Side-chain changes in a minibinder against a hemerythrin-like protein

The target is a hemerythrin-like domain-containing protein from Planctomycetota: MGATVDSFKATHKAAIDLLGQIDSQSGQKRLDTLNSLKDALLAHVAEENKVITESMGKSDNVFFKSAAQSFIDELGKIAENALLPFFNKYSTPDAVDSGDFVSDFDGIKSALAGRIAFEEGTFYPELEKIGY

The starting binder has 80 residues: QTPSELVLRTFLANARMYVASILSYASQLERAKREGGPEEEIREFERSIERLLEGFARDTVGFVARFIPLHEEDERRARQ

In silico complex, binder last:
């Protein structure tokens, strides 16, 4: 059926649209859009972790279960050590207009692009095979 | 954490899932061959492994393309 995967792809598209808007904005407007991106990403990660945890319960394979747990753990580390600090650093209109923002935001955009490509090209098809 | 470090850590998380998925299908394939399982099932496990290897290669190339410019910029910022 794939309804869960369809929802995740829609969230990815929404996040990509927000990334593009942030590039063309400045000041308070940029910050507002950045905060919307933060909320969307955190919600997406929470829902995705729930699905990954459920999918582990459907597998007898110890390699899959171990890798899925490691994937959840690593995503948590990325959120705590990179994403949340990034959003905290860029929490005022002046901060998002700073010269450092563009370089730091390029890292966020590149990491998201890689994650989305992996999920949509490889991970989501595996979820669809088991009913998501 | 620098932009390129974030991209590297993200890729490594993805790589772990690729390896685990390949090992999962390889485990099932070896079992099916040993137990004389249906040829169609064996071929489907083999095709799944091939698709994962192709995806991993594709994602590795994409990672390199994103990582190198970020790493060069991160080094430039560190030197001023």
């Amino acid at each position: 059926m794939g309804a869960t995967v369809d929802s995740f792809k829609a969230t990815h598209k929404a996040a990509i649209d927000l990334l593009g808007q942030i590039d063309s904005q400045s000041g308070q407007k940029r910050l507002d859009t950045l905060n919307s991106l933060k909320d969307a990403l955190l919600a997406h990660v929470a829902e995705e972790n729930k699905v990954i945890t459920e999918s582990m319960g459907k597998s007898d394979n110890v390699f899959f279960k171990s890798a899925a747990q490691s994937f959840i753990d690593e995503l948590g580390k990325i959120a705590e050590n990179a994403l949340l600090p990034f959003f905290n650093k860029y929490s005022t209109p002046d901060a998002v207009d700073s010269g450092d923002f563009v370089s730091d935001f390029d890292g966020i955009k590149s990491a998201l692009a890689g994650r989305i490509a992996f999920e949509e090209g490889t991970f989501y098809p595996e979820l669809e095979k088991i009913g998501y | 954490q620098t932009p390129s470090e974030l991209v590297l850590r993200t890729f490594l998380a993805n790589a772990r899932m690729y390896v685990a998925s390949i090992l999962s299908y390889a485990s099932q394939l070896e079992r099916a061959k040993r137990e004389g399982g249906p040829e169609e099932e064996i071929r489907e496990f083999e095709r799944s492994i091939e698709r994962l290897l192709e995806g991993f290669a594709r994602d590795t190339v994409g990672f390199v393309a994103r990582f190198i410019p970020l790493h060069e910029e991160d080094e430039r910022r560190a030197r001023q």

The site is mostly helical. It includes the target's Phe63, Phe64, Phe71, Phe118 and Phe123, small residues such as Ala67 and Ala111, the charged Asp100, Asp104, Glu74, Glu126 and Lys129, and Asn61 in a loop. The binder lays two helices across this surface.

Every structure and binding outcome here comes from computational prediction rather than measurement. Each trial mutates the best design so far, called the parent, which is replaced only when a variant outranks it.

1. S24N+S27Q changes two serines in the binder's first helix. Ser24 hydrogen-bonds to target Asn61, which Ser27 only grazes. The pair seems not to matter for predicted binding, and the parent stays. Asn24 keeps the hydrogen bond and also rests against Asn61, while Gln27 remains peripheral. The longer polar side chains probably do much the same job as the serines.

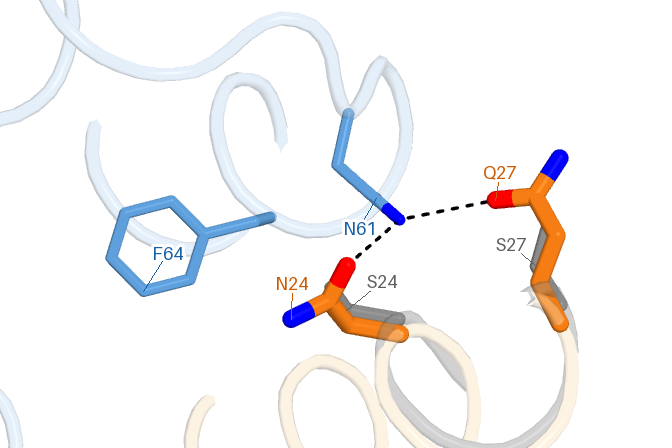
S24N+S27Q near target Asn61 and Phe64, with old side chains in gray, new ones in orange and target residues in blue. Throughout, dashed lines are the polar contacts of just the one model drawn; the text follows the consensus of the predictions, so the two can differ.

2. T10Q+N14A alters the first helix where Thr10 meets target Ala111 and Asn14 meets target Phe118. The bottom line is poorer predicted binding. The binder adopts a different pose, with Gln10 against target Asn61 and Ala14 against target Phe63. Glutamine may be too long for the original fit, or alanine too short, but their effects cannot be separated.

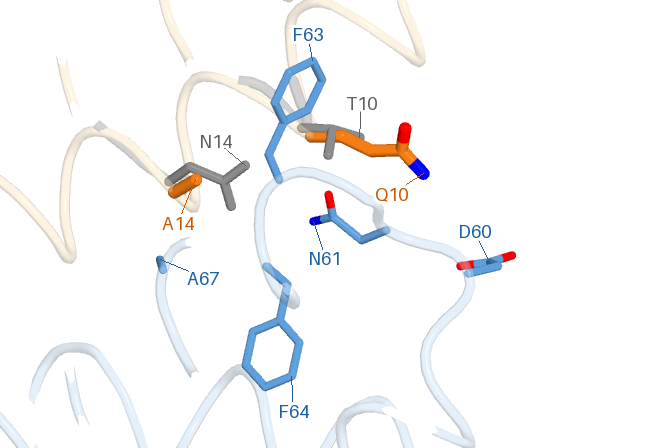
T10Q+N14A near target Asn61, Phe63 and Phe64, with the old binder laid onto the new pose.

3. R9Y replaces a first-helix arginine that forms a salt bridge with target Glu74 and leans on target Ile78. In terms of predicted binding, the variant is on par with the parent. Tyr9 hydrogen-bonds to Glu74 and still covers Ile78, while binder Arg51 gains a salt bridge to target Glu126. These contacts plausibly offset the lost charge pair.

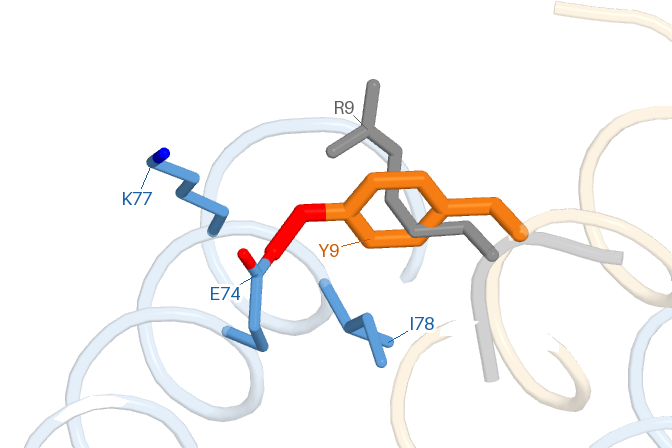
R9Y beside target Glu74, Lys77 and Ile78.

4. N14K puts a positive charge where binder Asn14 lies against target Phe118. Relative to the parent, the prediction comes out far worse. The binder can no longer be placed reliably, so there are no new contacts to interpret. A likely difficulty is that lysine would have to shed water beside aromatic rings and the target's positive Arg115.

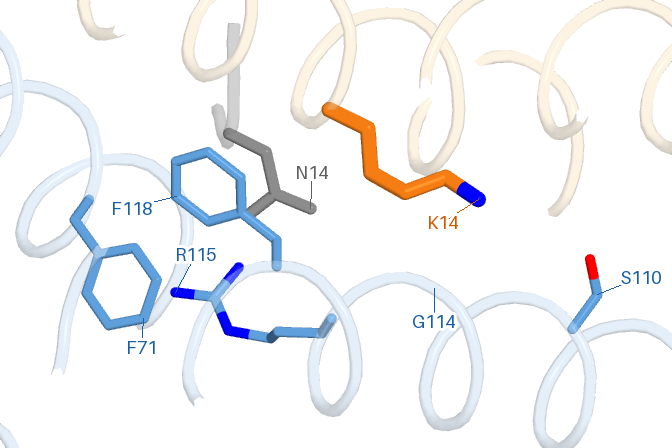
N14K with target Phe71, Gly114, Arg115 and Phe118.

5. N14L gives the same asparagine, next to target Phe118, a nonpolar replacement of similar size. Checked in silico, it looks like a large upgrade, and it becomes the parent. Leu14 also sits against Phe118, while binder Ala13 loses touch with target Glu74. The contacts alone do not explain the gain, though leucine may be easier to bury beside the ring in this version of the binder.

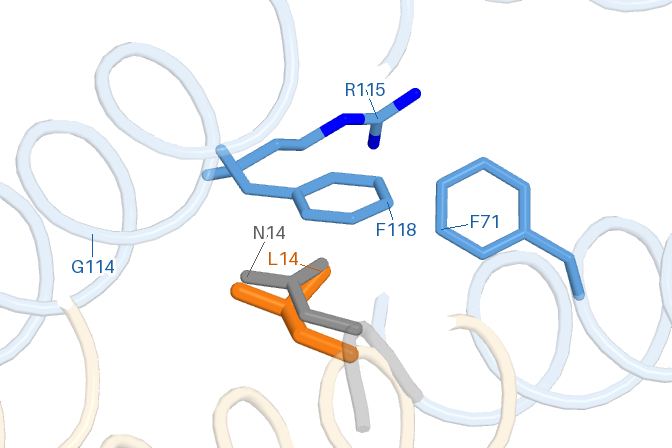
N14L among target Phe71, Gly114, Arg115 and Phe118.

6. S21L enlarges a first-helix serine that has no consistent contact with the target. The mutation seems to help predicted binding and is carried forward alongside N14L. Leu21 reaches target Phe64 and Glu126. It probably extends the hydrophobic face of the helix, covering an aromatic ring and the carbon portion of the glutamate side chain.

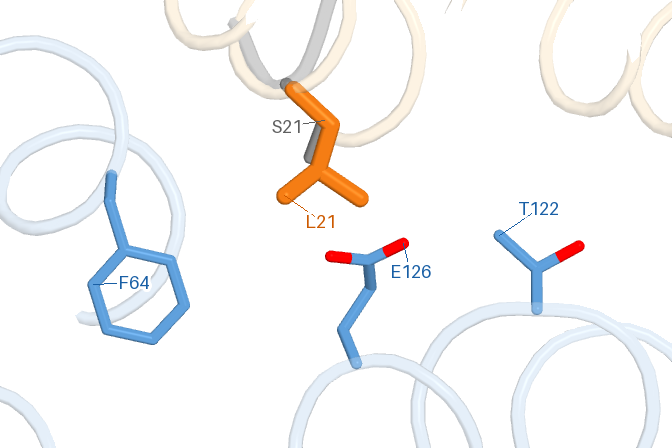
S21L near target Phe64, Thr122 and Glu126.

7. Y18S+A20G trims two first-helix residues. Tyr18 lies against target Phe118 and Thr122, hydrogen-bonding to the latter, and Ala20 touches target Ala67. The net result is improved predicted binding, and both mutations join the parent. Ser18 and Gly20 hardly reach the target, but binder Leu14, Met17 and Ser24 gain contacts with target Arg115, Ala68 and Phe64, respectively. Less bulk may let the helix settle closer, although neither mutation can be credited alone.

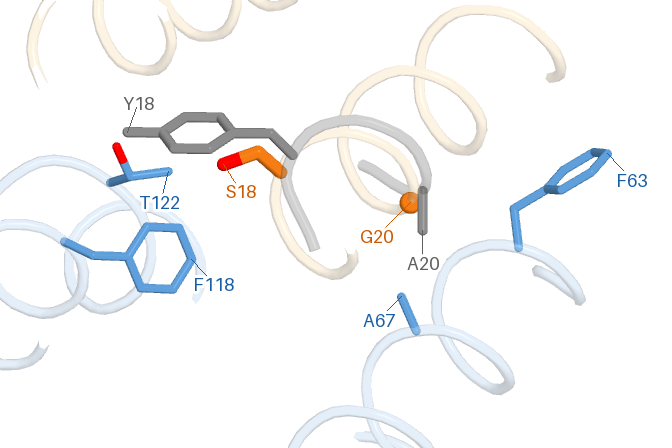
Y18S+A20G with target Phe63, Ala67, Phe118 and Thr122.

8. R77S acts near the end of the second helix, where Arg77 forms salt bridges with target Asp100 and Asp104 and rests on target Ser103. For binding the target, the variant is predicted to be far inferior to the parent. Ser77 makes no lasting contact, the pose shifts, and binder Leu70 leaves target Gly107. The long, positive arginine appears to anchor this end of the binder.

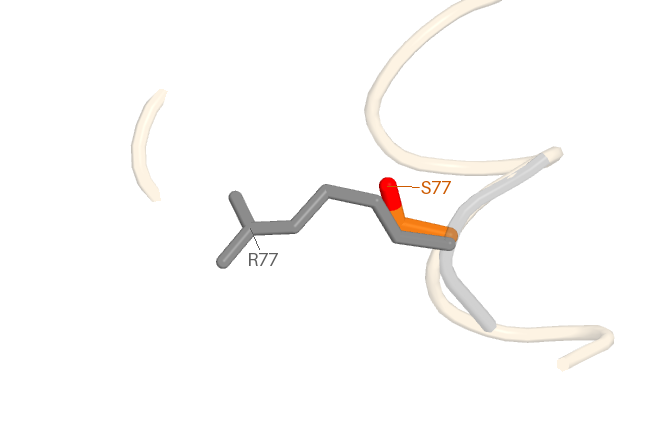
R77S, with the old binder laid onto the new pose and no target residue close enough to draw.

9. D59G+R66K changes second-helix Asp59, which touches target Phe118, and Arg66, which lies across target Ser110 and Ala113. Against the parent, the computed result is far worse. Gly59 loses contact, Lys66 retains only Ser110, and binder Arg16 gives up its hydrogen bond to target Ser70. Glycine may loosen the helix, or lysine may lack the breadth of arginine's flat tip, and either could be responsible.

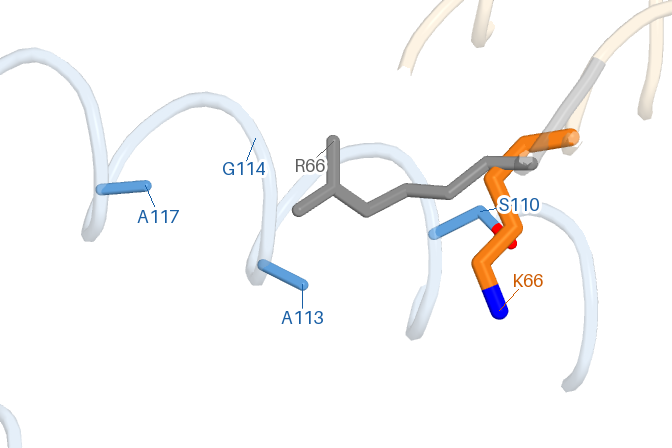
R66K beside target Ser110, Ala113, Gly114 and Ala117.

10. S27Q now comes alone, in a parent whose Ser27 hydrogen-bonds to target Asn61 and touches target Phe63. In silico, it looks like a wash. Gln27 keeps the Phe63 contact but not the hydrogen bond, and binder Arg16 and Ser24 also lose some contact. A hydrogen bond at the rim may be worth little because water can readily replace it.

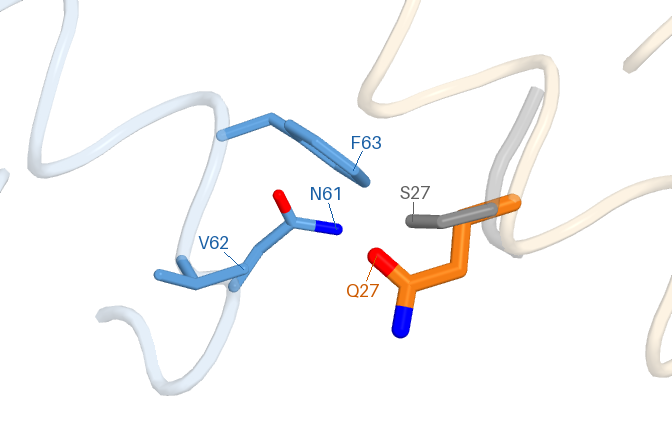
S27Q near target Asn61, Val62 and Phe63.

11. R77D reverses the charge of the binder arginine paired with target Asp100 and Asp104. It seems to hurt predicted binding severely. Asp77 finds no stable partner, and the binder takes a different pose. Repulsion between the acids may contribute, but since neutral serine also fares badly, loss of the arginine's salt bridges is the simpler shared explanation.

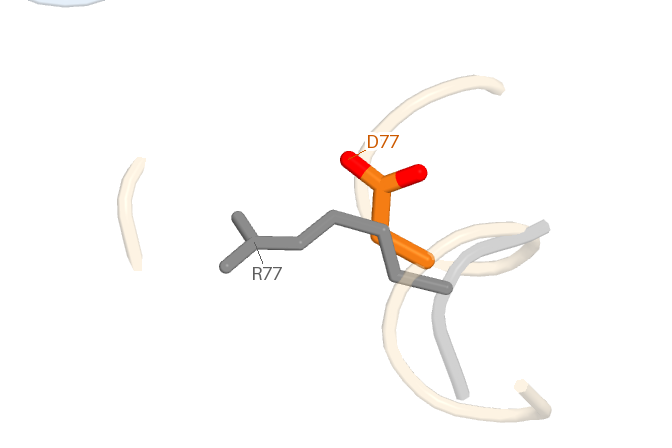
R77D, with the old binder laid onto the new pose and no target residue near enough to show.

12. L14N+L70V restores asparagine where binder Leu14 now touches target Phe71, Arg115 and Phe118, and shortens second-helix Leu70, which meets target Asp106 and Gly107. On balance, predicted binding is unaffected, so the parent keeps both leucines. Asn14 touches Phe118 and hydrogen-bonds to the backbone of target Gly114, while Val70 only brushes the surface. Given trial 5, this is surprising. The mutations adopted since then may let asparagine satisfy its polar group, though a contribution from valine cannot be excluded.

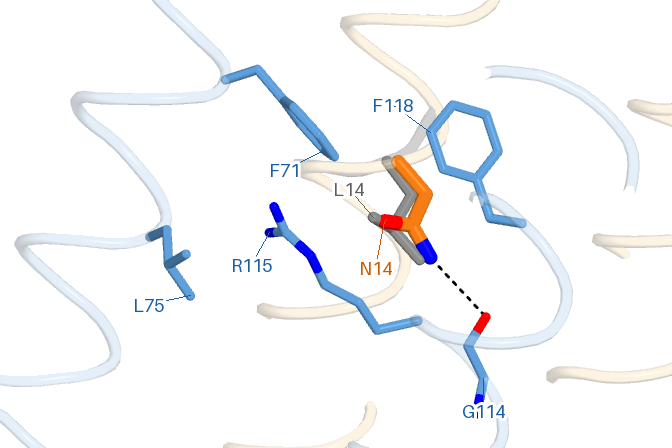
L14N among target Phe71, Gly114, Arg115 and Phe118.

13. L6V shortens a first-helix leucine that sits against target Ile108 and Ala111. As far as modelled binding goes, the variant is level with the parent. Val6 contacts target Ala82 instead. This nonpolar patch apparently offers a branched aliphatic side chain more than one way to fit.

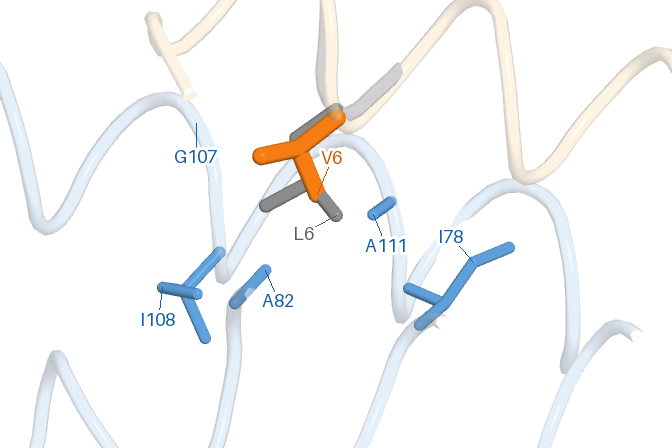
L6V near target Ala82, Ile108 and Ala111.

14. L21Q+R66T mutates both helices. Binder Leu21 covers target Phe64 and Glu126, and binder Arg66 covers target Ser110 and Ala113. Compared with the parent, the prediction is far worse. No dependable pose emerges. Glutamine brings a polar group to an aromatic contact and threonine lacks arginine's reach, so either or both could be at fault.

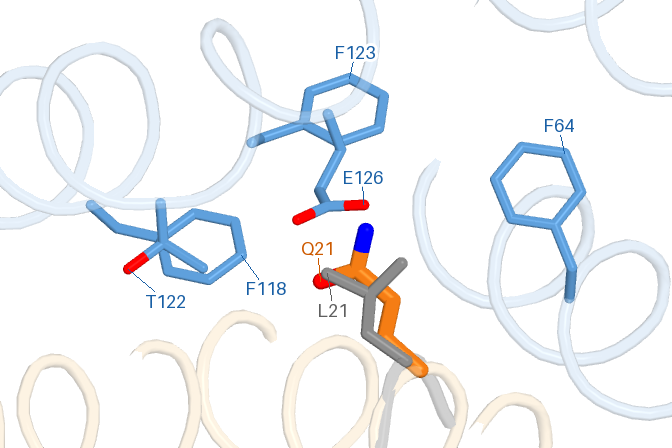
L21Q near target Phe64, Thr122 and Glu126, with the variant laid onto the earlier design's pose.

15. L14S+L70S places serines where binder Leu14 meets target Phe71, Arg115 and Phe118 and binder Leu70 meets target Asp106 and Gly107. Checked computationally, it looks like an even trade, and the parent stays. Ser14 still touches Phe118, whereas the binder's Ser70 has no regular partner. Binder Leu6 gains target Ala82, and binder Ala13 swaps target Leu75 for Glu74. As in trial 12, small adjustments along the first helix may compensate for the missing leucines.

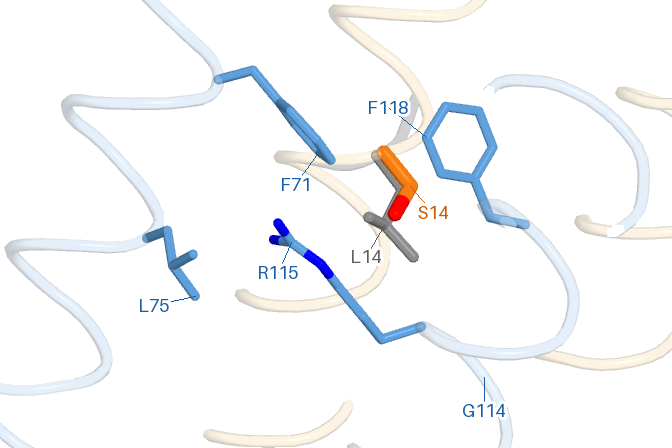
L14S with target Phe71, Leu75, Arg115 and Phe118.

16. L6F+R66F introduces rings at binder Leu6, which contacts target Ile108 and Ala111, and binder Arg66, which contacts target Ser110 and Ala113. The pair seems to harm predicted binding greatly. Both phenylalanines keep those partners, and Phe6 adds target Ile78, Ala82, Leu83 and Gly107, so more contact need not mean a better fit. Elsewhere, binder Asp59 leaves target Phe118, and binder Arg77 comes near the like-charged target Lys89. Crowding at position 6 or loss of arginine at 66 could explain the decline.

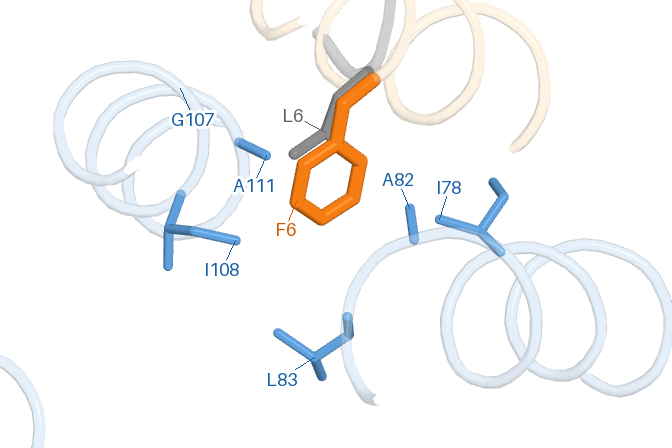
L6F among target Ile78, Ala82, Leu83, Ile108 and Ala111.

17. L70I moves the branch point of the binder side chain lying on target Asp106 and Gly107. The bottom line is essentially unchanged predicted binding. Ile70 keeps only Asp106, while binder Val7 trades target Ala111 for Gly107. Together with the valine and serine variants, this suggests that position 70 carries little of the interface.

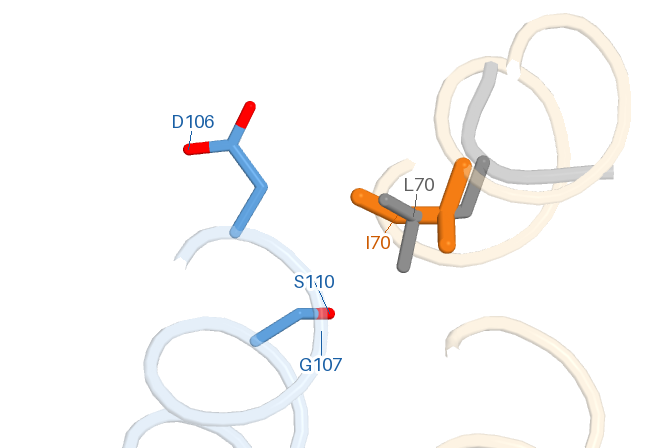
L70I beside target Asp106, Gly107 and Ser110.

18. G20D+L21A adds an acid at binder Gly20, which skims target Phe63, Phe64 and Ala67, and shortens binder Leu21, which contacts target Phe64 and Glu126. Set against the parent, the computed outcome is far worse. The pose shifts, leaving Asp20 just within reach of target Ser66 and Ala21 against Phe63, while binder Arg9, Leu14 and Arg16 all lose contacts. A charge facing this nonpolar patch and the loss of leucine's packing are both plausible causes.

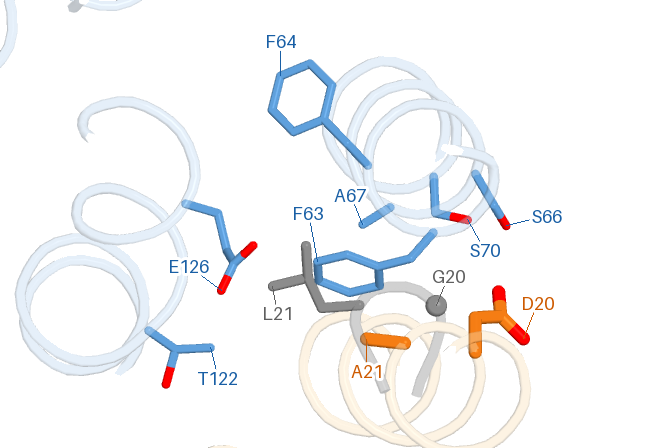
G20D+L21A near target Phe63, Phe64, Ser66, Ala67 and Glu126.

19. L52K replaces a second-helix leucine that only grazes target Thr122 and Glu126. In silico, it looks like a downgrade. Lys52 lies against both residues and forms a salt bridge with Glu126, but binder Ser48 loses its hydrogen bond to target Lys129 and binder Asp59 leaves target Phe118. The new charge pair apparently does not repay those losses and the cost of partly burying a lysine.

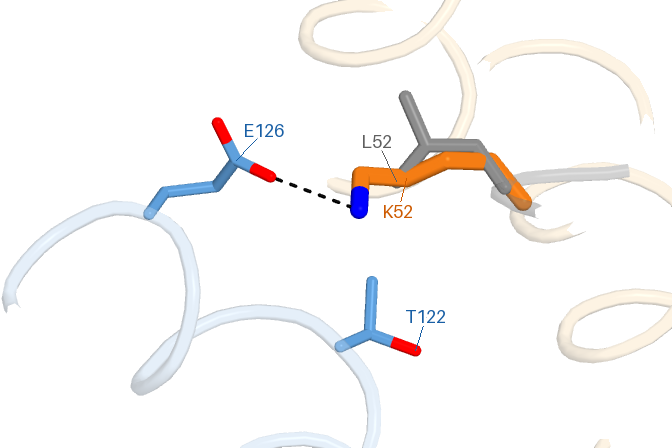
L52K beside target Thr122 and Glu126.

The best design overall comes from trial 7 and carries N14L+Y18S+A20G+S21L. It is predicted to bind far better than the start, and its interface is modelled with confidence.

Its sequence is: QTPSELVLRTFLALARMSVGLILSYASQLERAKREGGPEEEIREFERSIERLLEGFARDTVGFVARFIPLHEEDERRARQ

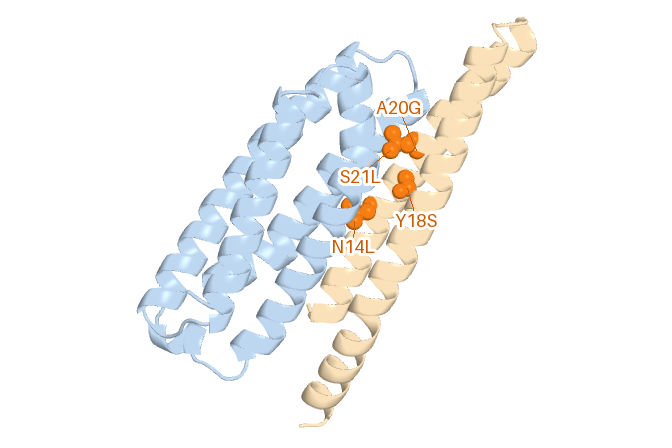
The whole final complex, with the target in pale blue, the binder in pale orange and side chains that differ from the start as orange spheres.

For this target, the predictions favor a largely nonpolar face on the binder's first helix. Leu14, Met17 and Leu21 cover the target's Phe64, Phe71, Phe118 and Phe123, although Met17 is never varied. Leucine helps at 21, and both variants that remove it fare badly. At 14 it gives a large early gain, yet the later parent accepts asparagine or serine alongside a change at 70. Small residues at 18 and 20 are favored as a pair.

On the second helix, the predictions favor Arg77 opposite target Asp100 and Asp104. Binder Arg66 is also prudent to keep, since every variant lacking it falls sharply, though each carries a second mutation. There is more freedom at binder positions 9, 24, 27 and 70, and position 6 takes leucine or valine.

The predictions argue against lysine at binder positions 14 and 52, and against serine or aspartate at 77. On the weaker evidence of paired mutations, they also discourage T10Q+N14A, a ring at 6, an acid at 20 and glycine at 59.